Target, the arginine repressor: MRSSAKQEELVKAFKALLKEEKFSSQGEIVAALQEQGFDNINQSKVSRMLTKFGAVRTRNAKMEMVYCLPAELGVPTTSSPLKNLVLDIDYNDAVVVIHTSPGAAQLIARLLDSLGKAEGILGTIAGDDTIFTTPANGFTVKDLYEAILELFDQEL

Starting design, an 87-residue helical minibinder: GRERAREILRYVFRNFSEEEIRRFFQVMGYLYEILEKRAGLSPEQLFAFMLALAVELIYVMEVAQERRRLEAEADRLGLGRLYRALQ

A model of the two together, with the target as the first chain:
């Protein structure tokens, strides 16, 4: 679900604060976010975000109990709905190869082709479960690989 | 146009489970957002393209249904481990 750019900025700021491992109360988190310009934040919102992102309390280097995100915590509910259709993405010197769920290659290839050269895609060939795609001038194969990873794993 | 969209939707509601239908609309909504933002298509081109993507997604869903049916049949026959090994 697309949210406002302000909401996305809020989540990024919130996660960054918890990575600092210096905030021992929700009120401190509220104050820090307000200082960064998020005037509409309150403790209820912070409490909900702590729960949503699985924040825990831990001891920091100064032995203070602070909020943090577990190091391995992902964001599973914001994953691309196409994630289950893409099984593997890899590349060599010339092409990016995508393996898909059976039957999904044509769907994904049509999406890639519609984005076109401006997004780094010169062309795409698809079978039933395999896609070969190659970069446009100005993009390396690695650039294209990373863009495709982002499209299917992190774009929400 | 609009008649084809109605046919596609009717087909989806008739042929898939509630969970599959929810997933259909989630995927279509995500595809729409990507294409609206990044593909540079006119509204008419976007609409036509979304219909084509819907047909492709239906095929994906039908393939998934058939594979689930075959796996269930293999399990019923005691061949489930073999079937999964061949996938």
């Amino acid at each position: 679900m697309r949210s406002s750019a302000k909401q996305e900025e809020l989540v990024k700021a919130f996660k960054a604060l918890l990575k600092e491992e210096k905030f021992s109360s929700q009120g401190e988190i509220v104050a820090a976010l307000q200082e960064q310009g998020f005037d509409n934040i309150n403790q209820s919102k912070v409490s909900r975000m702590l729960t949503k992102f699985g924040a825990v309390r831990t001891r920091n280097a100064k032995m203070e109990m602070v909020y943090c995100l577990p190091a391995e915590l992902g964001v599973p509910t914001t994953s691309s709905p196409l994630k289950n259709l893409v099984l593997d993405i890899d590349y060599n010197d010339a092409v990016v190869v995508i393996h898909t769920s059976p039957g999904a290659a044509q769907l994904i290839a049509r999406l890639l082709d519609s984005l076109g050269k401006a997004e780094g895609i010169l062309g795409t060939i698809a079978g039933d479960d395999t896609i070969f795609t190659t970069p446009a001038n100005g993009f390396t194969v690695k650039d294209l690989y990373e863009a495709i990873l982002e499209l299917f794993d992190q774009e929400l | 146009g609009r008649e084809r969209a109605r046919e596609i939707l009717r087909y989806v509601f008739r042929n898939f489970s509630e969970e599959e239908i929810r997933r259909f609309f989630q995927v279509m909504g995500y595809l729409y957002e990507i294409l609206e933002k990044r593909a540079g298509l006119s509204p008419e081109q976007l609409f036509a393209f979304m219909l084509a993507l819907a047909v492709e997604l239906i095929y994906v869903m039908e393939v998934a249904q058939e594979r689930r049916r075959l796996e269930a049949e293999a399990d019923r026959l005691g061949l489930g481990r073999l079937y999964r090994a061949l996938q």

The site on the target was largely helical and rich in leucine. L82, L85, L107, L111, L115 and L151 offered nonpolar surface, as did P81, P102, G103 and A104. Among these lay the polar S80, Q106 and S114, the basic K83 and R110, and the acidic E119 and D128.

All structures and effects on binding described here came from a structure prediction model, and are best read as plausible estimates rather than measurements. Each trial was compared with the incumbent, the best design up to that point. The first incumbent was the starting design, which the calculation could not place reliably on the target.

## Trial 1: A52W

A52W put the largest aromatic side chain in place of a methyl group in the binder's third helix, where the alanine had no assignable partners. The change was predicted to be deleterious and was dropped. The variant's position on the target was also uncertain, so no contact could explain the result.

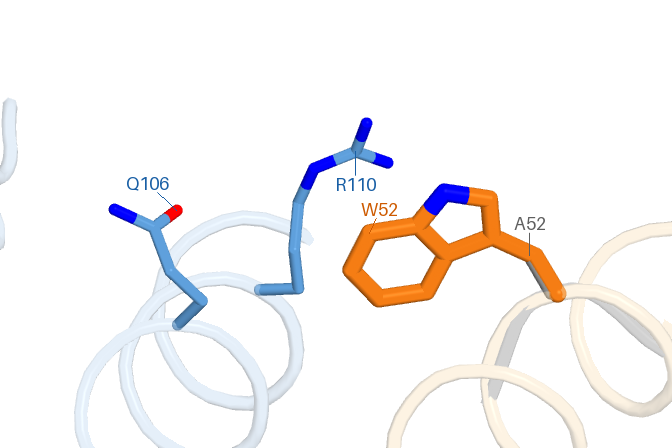
A52W near target Q106 and R110, with the old binder laid onto the new pose, the old side chain in gray, the new one in orange and target residues in blue. Only one of the repeated predictions is pictured each time, with dashes for its possible hydrogen bonds; some don't hold up in repeat predictions, and the text doesn't count them.

## Trial 2: R38Y

In the binder's second helix, R38Y exchanged a flexible, positively charged side chain for a neutral aromatic one. What the arginine touched was unknown. The calculation disfavored the change, and the starting design stayed. No dependable pose emerged to show whether the lost charge or the added ring mattered more.

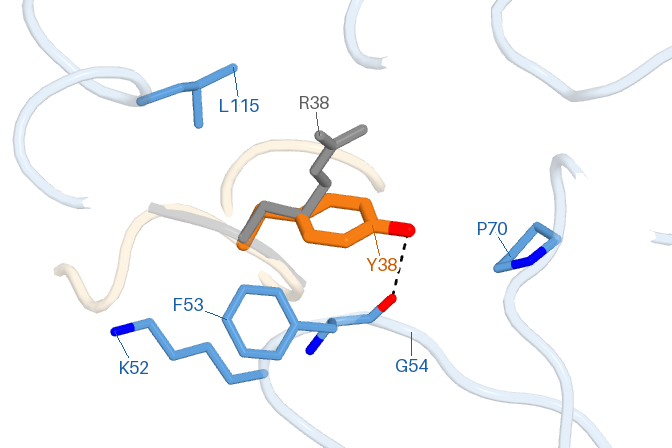
R38Y with target K52, F53, G54, P70 and L115, the old binder laid onto the new pose.

## Trial 3: E56M

E56M replaced a glutamate of the binder's third helix, its partners undefined, with an uncharged side chain of similar reach. This was predicted to diminish binding and was not kept. The complex remained too uncertain to supply a structural reason.

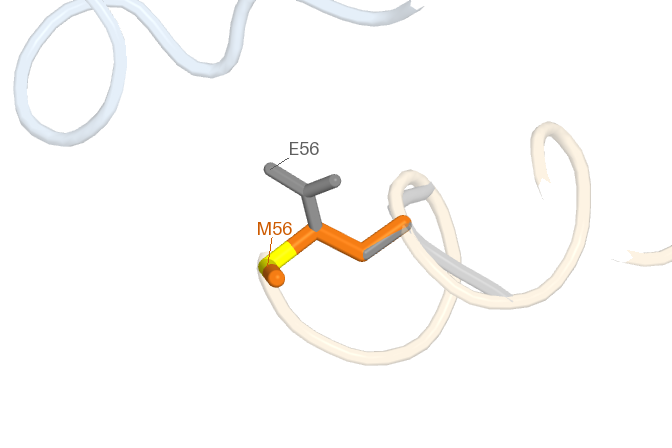
E56M, with the old binder laid onto the new pose and no target residue near enough to be drawn.

## Trial 4: E56W

E56W substituted a broad indole ring for the same unplaced glutamate. The variant was disfavored by the calculation, and E56 remained. The tryptophan had no trustworthy contacts, though it shared with methionine the removal of a negative charge, a possible cause of both results.

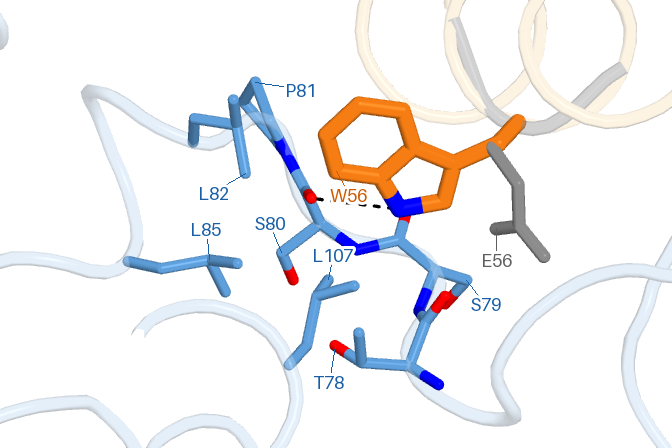
E56W with target S80, P81, L82, L85 and L107, the old binder laid onto the new pose.

## Trial 5: R38I

R38I put a short, branched hydrocarbon in place of the binder's second-helix arginine, whose contacts were still undetermined. Binding was predicted to diminish, leaving the incumbent in place. The variant had no settled pose. Isoleucine lacks charge and suits a helix less well than arginine, and either difference may have counted.

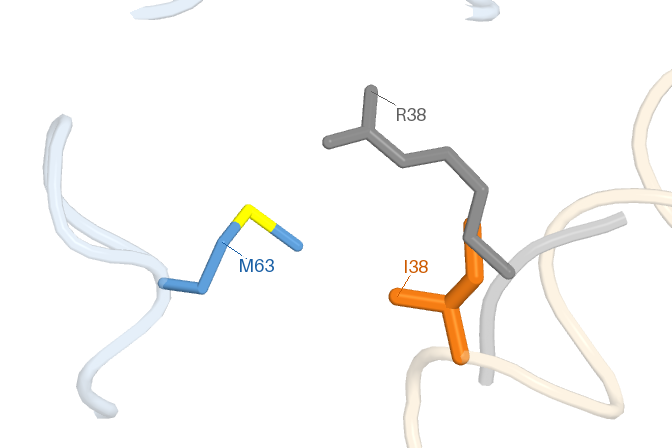
R38I beside target M63, with the old binder laid onto the new pose.

## Trial 6: L53F

L53F enlarged a nonpolar residue of the binder's third helix that had no established neighbors on the target. The change was predicted to be neutral and was not carried forward. The variant could nevertheless be placed, with F53 resting against target L107, R110 and L111. A phenyl ring is a reasonable partner for leucines and the aliphatic stem of an arginine, but these contacts brought no clear overall gain.

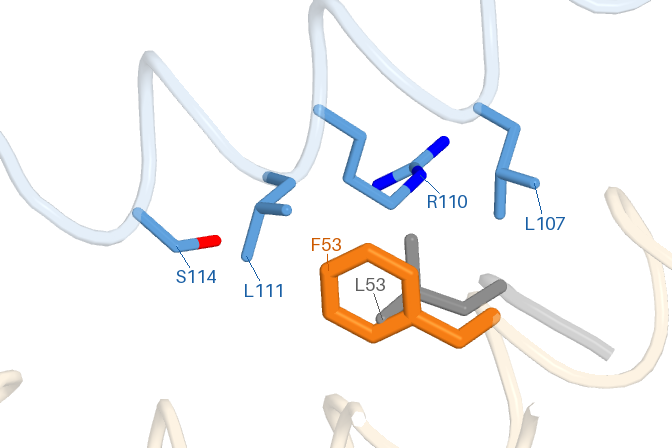
L53F with target L107, R110, L111 and S114.

## Trial 7: Y30E

Y30E turned a tyrosine of the binder's second helix, with no defined contacts, into a smaller, acidic residue. The calculation strongly favored the change, and the variant became the incumbent.

The binder now had a well-defined pose. E30 lay against target S80 and L82, forming hydrogen bonds to S80 and to the backbone of L82. Here a target loop ran into a helix. Backbone NH groups in the first turn of a helix lack their usual partners, and a carboxylate is well suited to accept their hydrogen bonds. Such a directional interaction probably helped to fix the binder's register on an otherwise greasy surface.

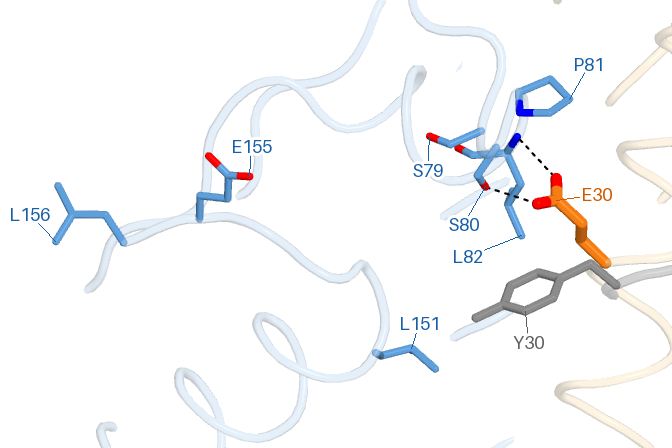
Y30E with target S79, S80, P81, L82 and L151.

## Trial 8: A39S and V60L

A39S added a hydroxyl to a binder loop residue that only grazed target S114 and L115. V60L lengthened a third-helix valine that sat against target A104 and L107. Together they were predicted to be severely deleterious, and neither was kept. The binder could no longer be placed with confidence. Leucine may have crowded a close fit, or serine may have disturbed the loop, but the two effects could not be separated.

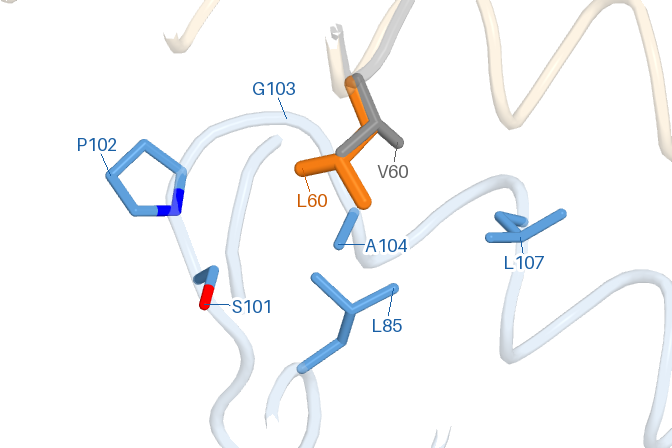
V60L with target L85, P102, G103, A104 and L107, the variant laid onto the earlier design's pose.

## Trial 9: E56Y and R67W

E56Y and R67W made two charged residues of the binder's third helix aromatic. E56 had contacted target Q106 and L107 and formed a salt bridge with R110, while R67 had leaned on target P102. The pair was strongly disfavored by the calculation and was discarded. No reliable pose remained. Tyrosine could not have kept the salt bridge, which offered one likely reason, although the bulk of either ring might also have contributed.

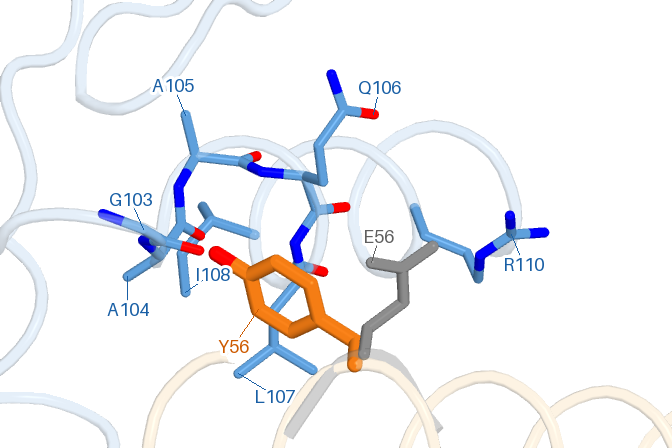
E56Y with target G103, A104, Q106, L107 and R110, the variant laid onto the earlier design's pose.

## Trial 10: R38M

R38M removed the charge at binder position 38 while keeping a long, flexible chain. In the incumbent, the arginine rested on target E119 and L151. The change was predicted to diminish binding sharply, and R38 stayed. Methionine still touched both residues and reached target L115 as well, so lost packing was no explanation. More probably, a positive charge beside the acidic E119 was worth more than added nonpolar contact.

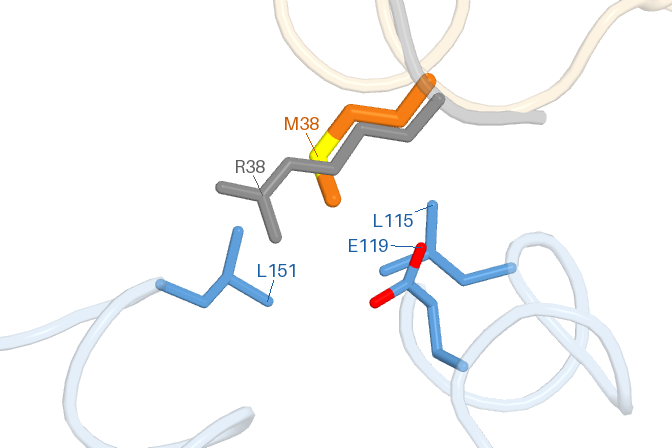
R38M with target L115, E119 and L151.

## Trial 11: E56D

E56D shortened by one methylene the binder glutamate that lay against target Q106 and L107 and paired with R110. It was predicted to be beneficial and joined E30 in a new incumbent. Aspartate kept the same partners, including the salt bridge, so the contacts alone did not account for the gain. The shorter side chain may have held its charge in place with less loss of conformational freedom.

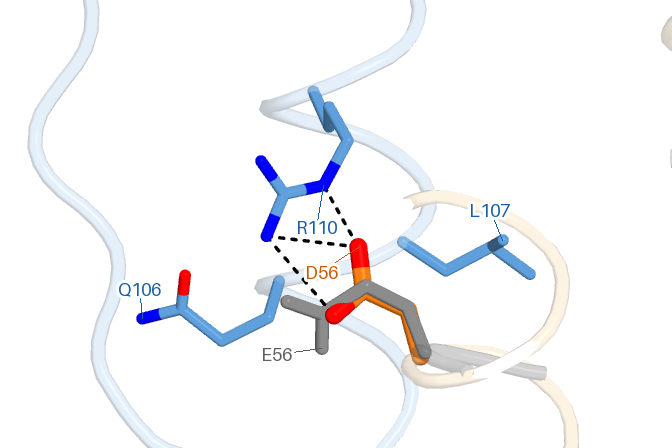
E56D with target Q106, L107 and R110.

## Trial 12: R38K

R38K exchanged one basic residue for another. In this incumbent, binder R38 formed a salt bridge with target E119. The calculation was essentially indifferent to the change, and arginine was retained. Lysine lay against target L115 and made no such bridge. Since tyrosine, isoleucine and methionine had all fared worse than arginine, albeit in earlier backgrounds, the position seemed to need a positive charge more than one particular ion pair.

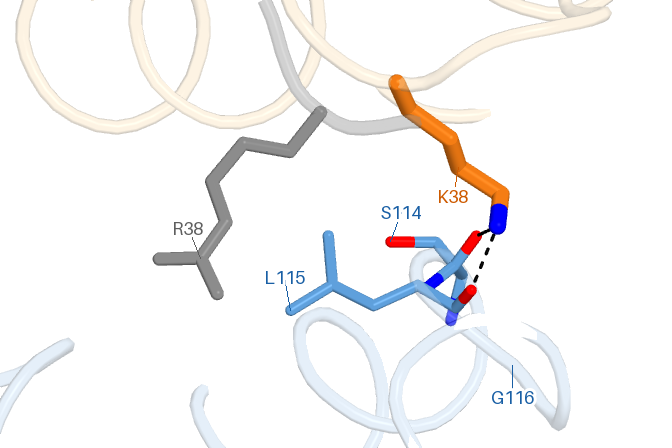
R38K with target S114, L115 and G116, the old binder laid onto the new pose.

## Trial 13: R23Y and F49V

R23Y replaced an arginine of the binder's second helix that only brushed target P81. F49V shrank a third-helix phenylalanine that pressed on target R110 and S114. The combination was predicted to boost binding, and both changes passed into the incumbent.

Y23 settled against target P81, while V49 made only marginal contact with R110 and S114. Elsewhere, binder L35 gained a contact with target S114. Aromatic rings often pair well with proline, and the smaller valine may have let the second helix approach more closely. Neither change was tried alone, so the credit belonged to the pair.

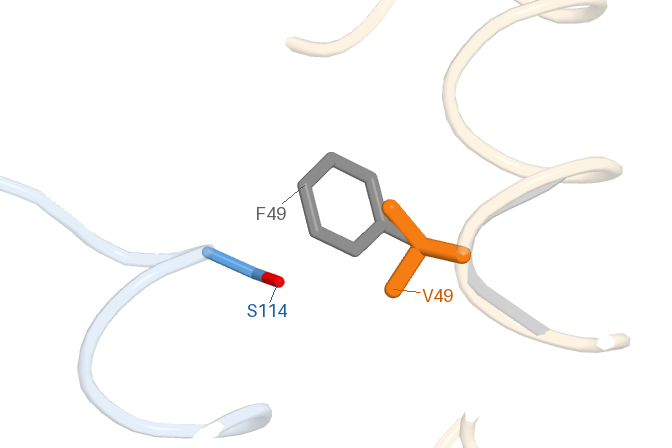
F49V beside target S114, with the old binder laid onto the new pose.

## Trial 14: I34V and D56A

I34V trimmed a residue of the binder's second helix that touched target L111 and L151. D56A cut back the aspartate that contacted target Q106 and L107 and bridged to R110. The double change was predicted to be deleterious, and the incumbent stood.

V34 kept both neighbors and added target L115, whereas A56 retained only L107. The hydrogen bond from binder Y59 to target D128 also disappeared. The lost polar interactions were the likelier cause, in keeping with every other removal of the acid at position 56, though a cost from valine could not be excluded.

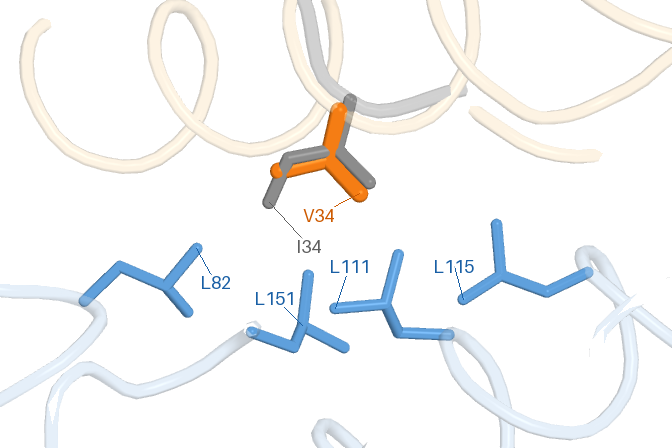
I34V with target L82, L111, L115 and L151.

## Trial 15: L57A

L57A reduced to a methyl group a leucine of the binder's third helix that rested on target L107. The predicted effect was neutral, and the leucine was kept. Alanine scarcely reached L107. That contact was apparently dispensable, perhaps because binder L53, D56 and V60 also covered the same target leucine.

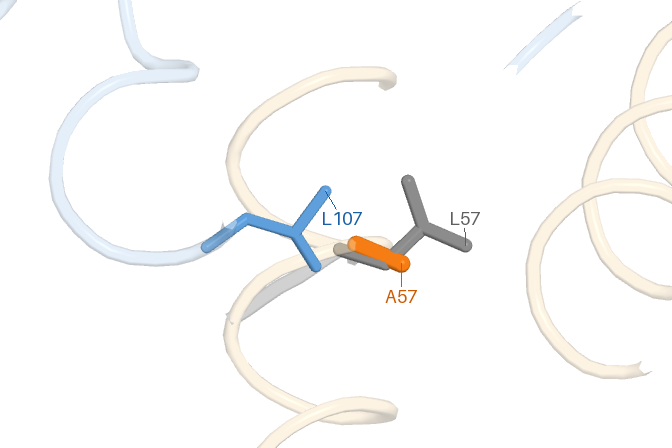
L57A beside target L107, with the old binder laid onto the new pose.

## The resulting design

The best design overall was that of trial 13: GRERAREILRYVFRNFSEEEIRYFFQVMGELYEILEKRAGLSPEQLFAVMLALAVDLIYVMEVAQERRRLEAEADRLGLGRLYRALQ

It carried R23Y, Y30E, F49V and E56D. The calculation favored it by a wide margin over the starting design and modelled its interface with confidence.

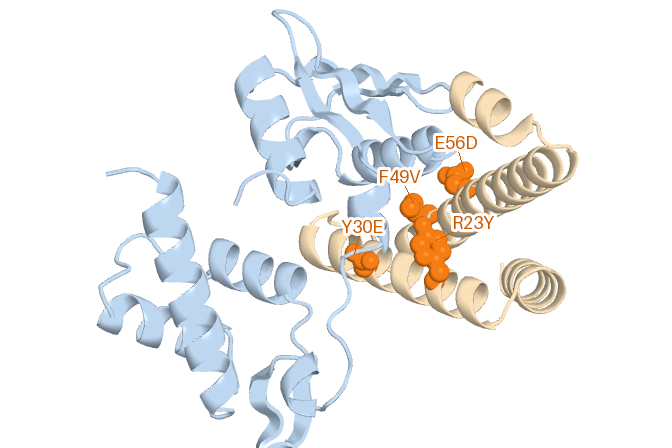
The whole final complex, with the target in pale blue, the binder in pale orange and the side chains that differ from the start as orange spheres.

## What the target asked of a binder

The predictions favored a nonpolar face on two helices, positioned by three charged binder residues. The clearest gain came from glutamate at position 30, hydrogen-bonded to target S80 and the L82 backbone. Position 56 called for an acid facing target R110, preferably aspartate. Position 38 called for a positive charge, with arginine, which paired with target E119, and lysine about equally favored.

Around these, binder V27, L31, I34 and L35 together covered target P81, L82, L111 and L151, while binder L53 and V60 met target L107. Further along, binder Y59 hydrogen-bonded to target D128, and V63 and R67 rested on target P102. Several of these positions were never varied. Tyrosine at 23 and valine at 49 were favored as a pair, whereas phenylalanine at 53 or alanine at 57 made little difference.

The predictions argued against trading the charges at 38 or 56 for nonpolar or aromatic side chains, even where contact with the target increased. They also disfavored A39S combined with V60L, R67W combined with E56Y and, in the poorly placed starting design, tryptophan at 52.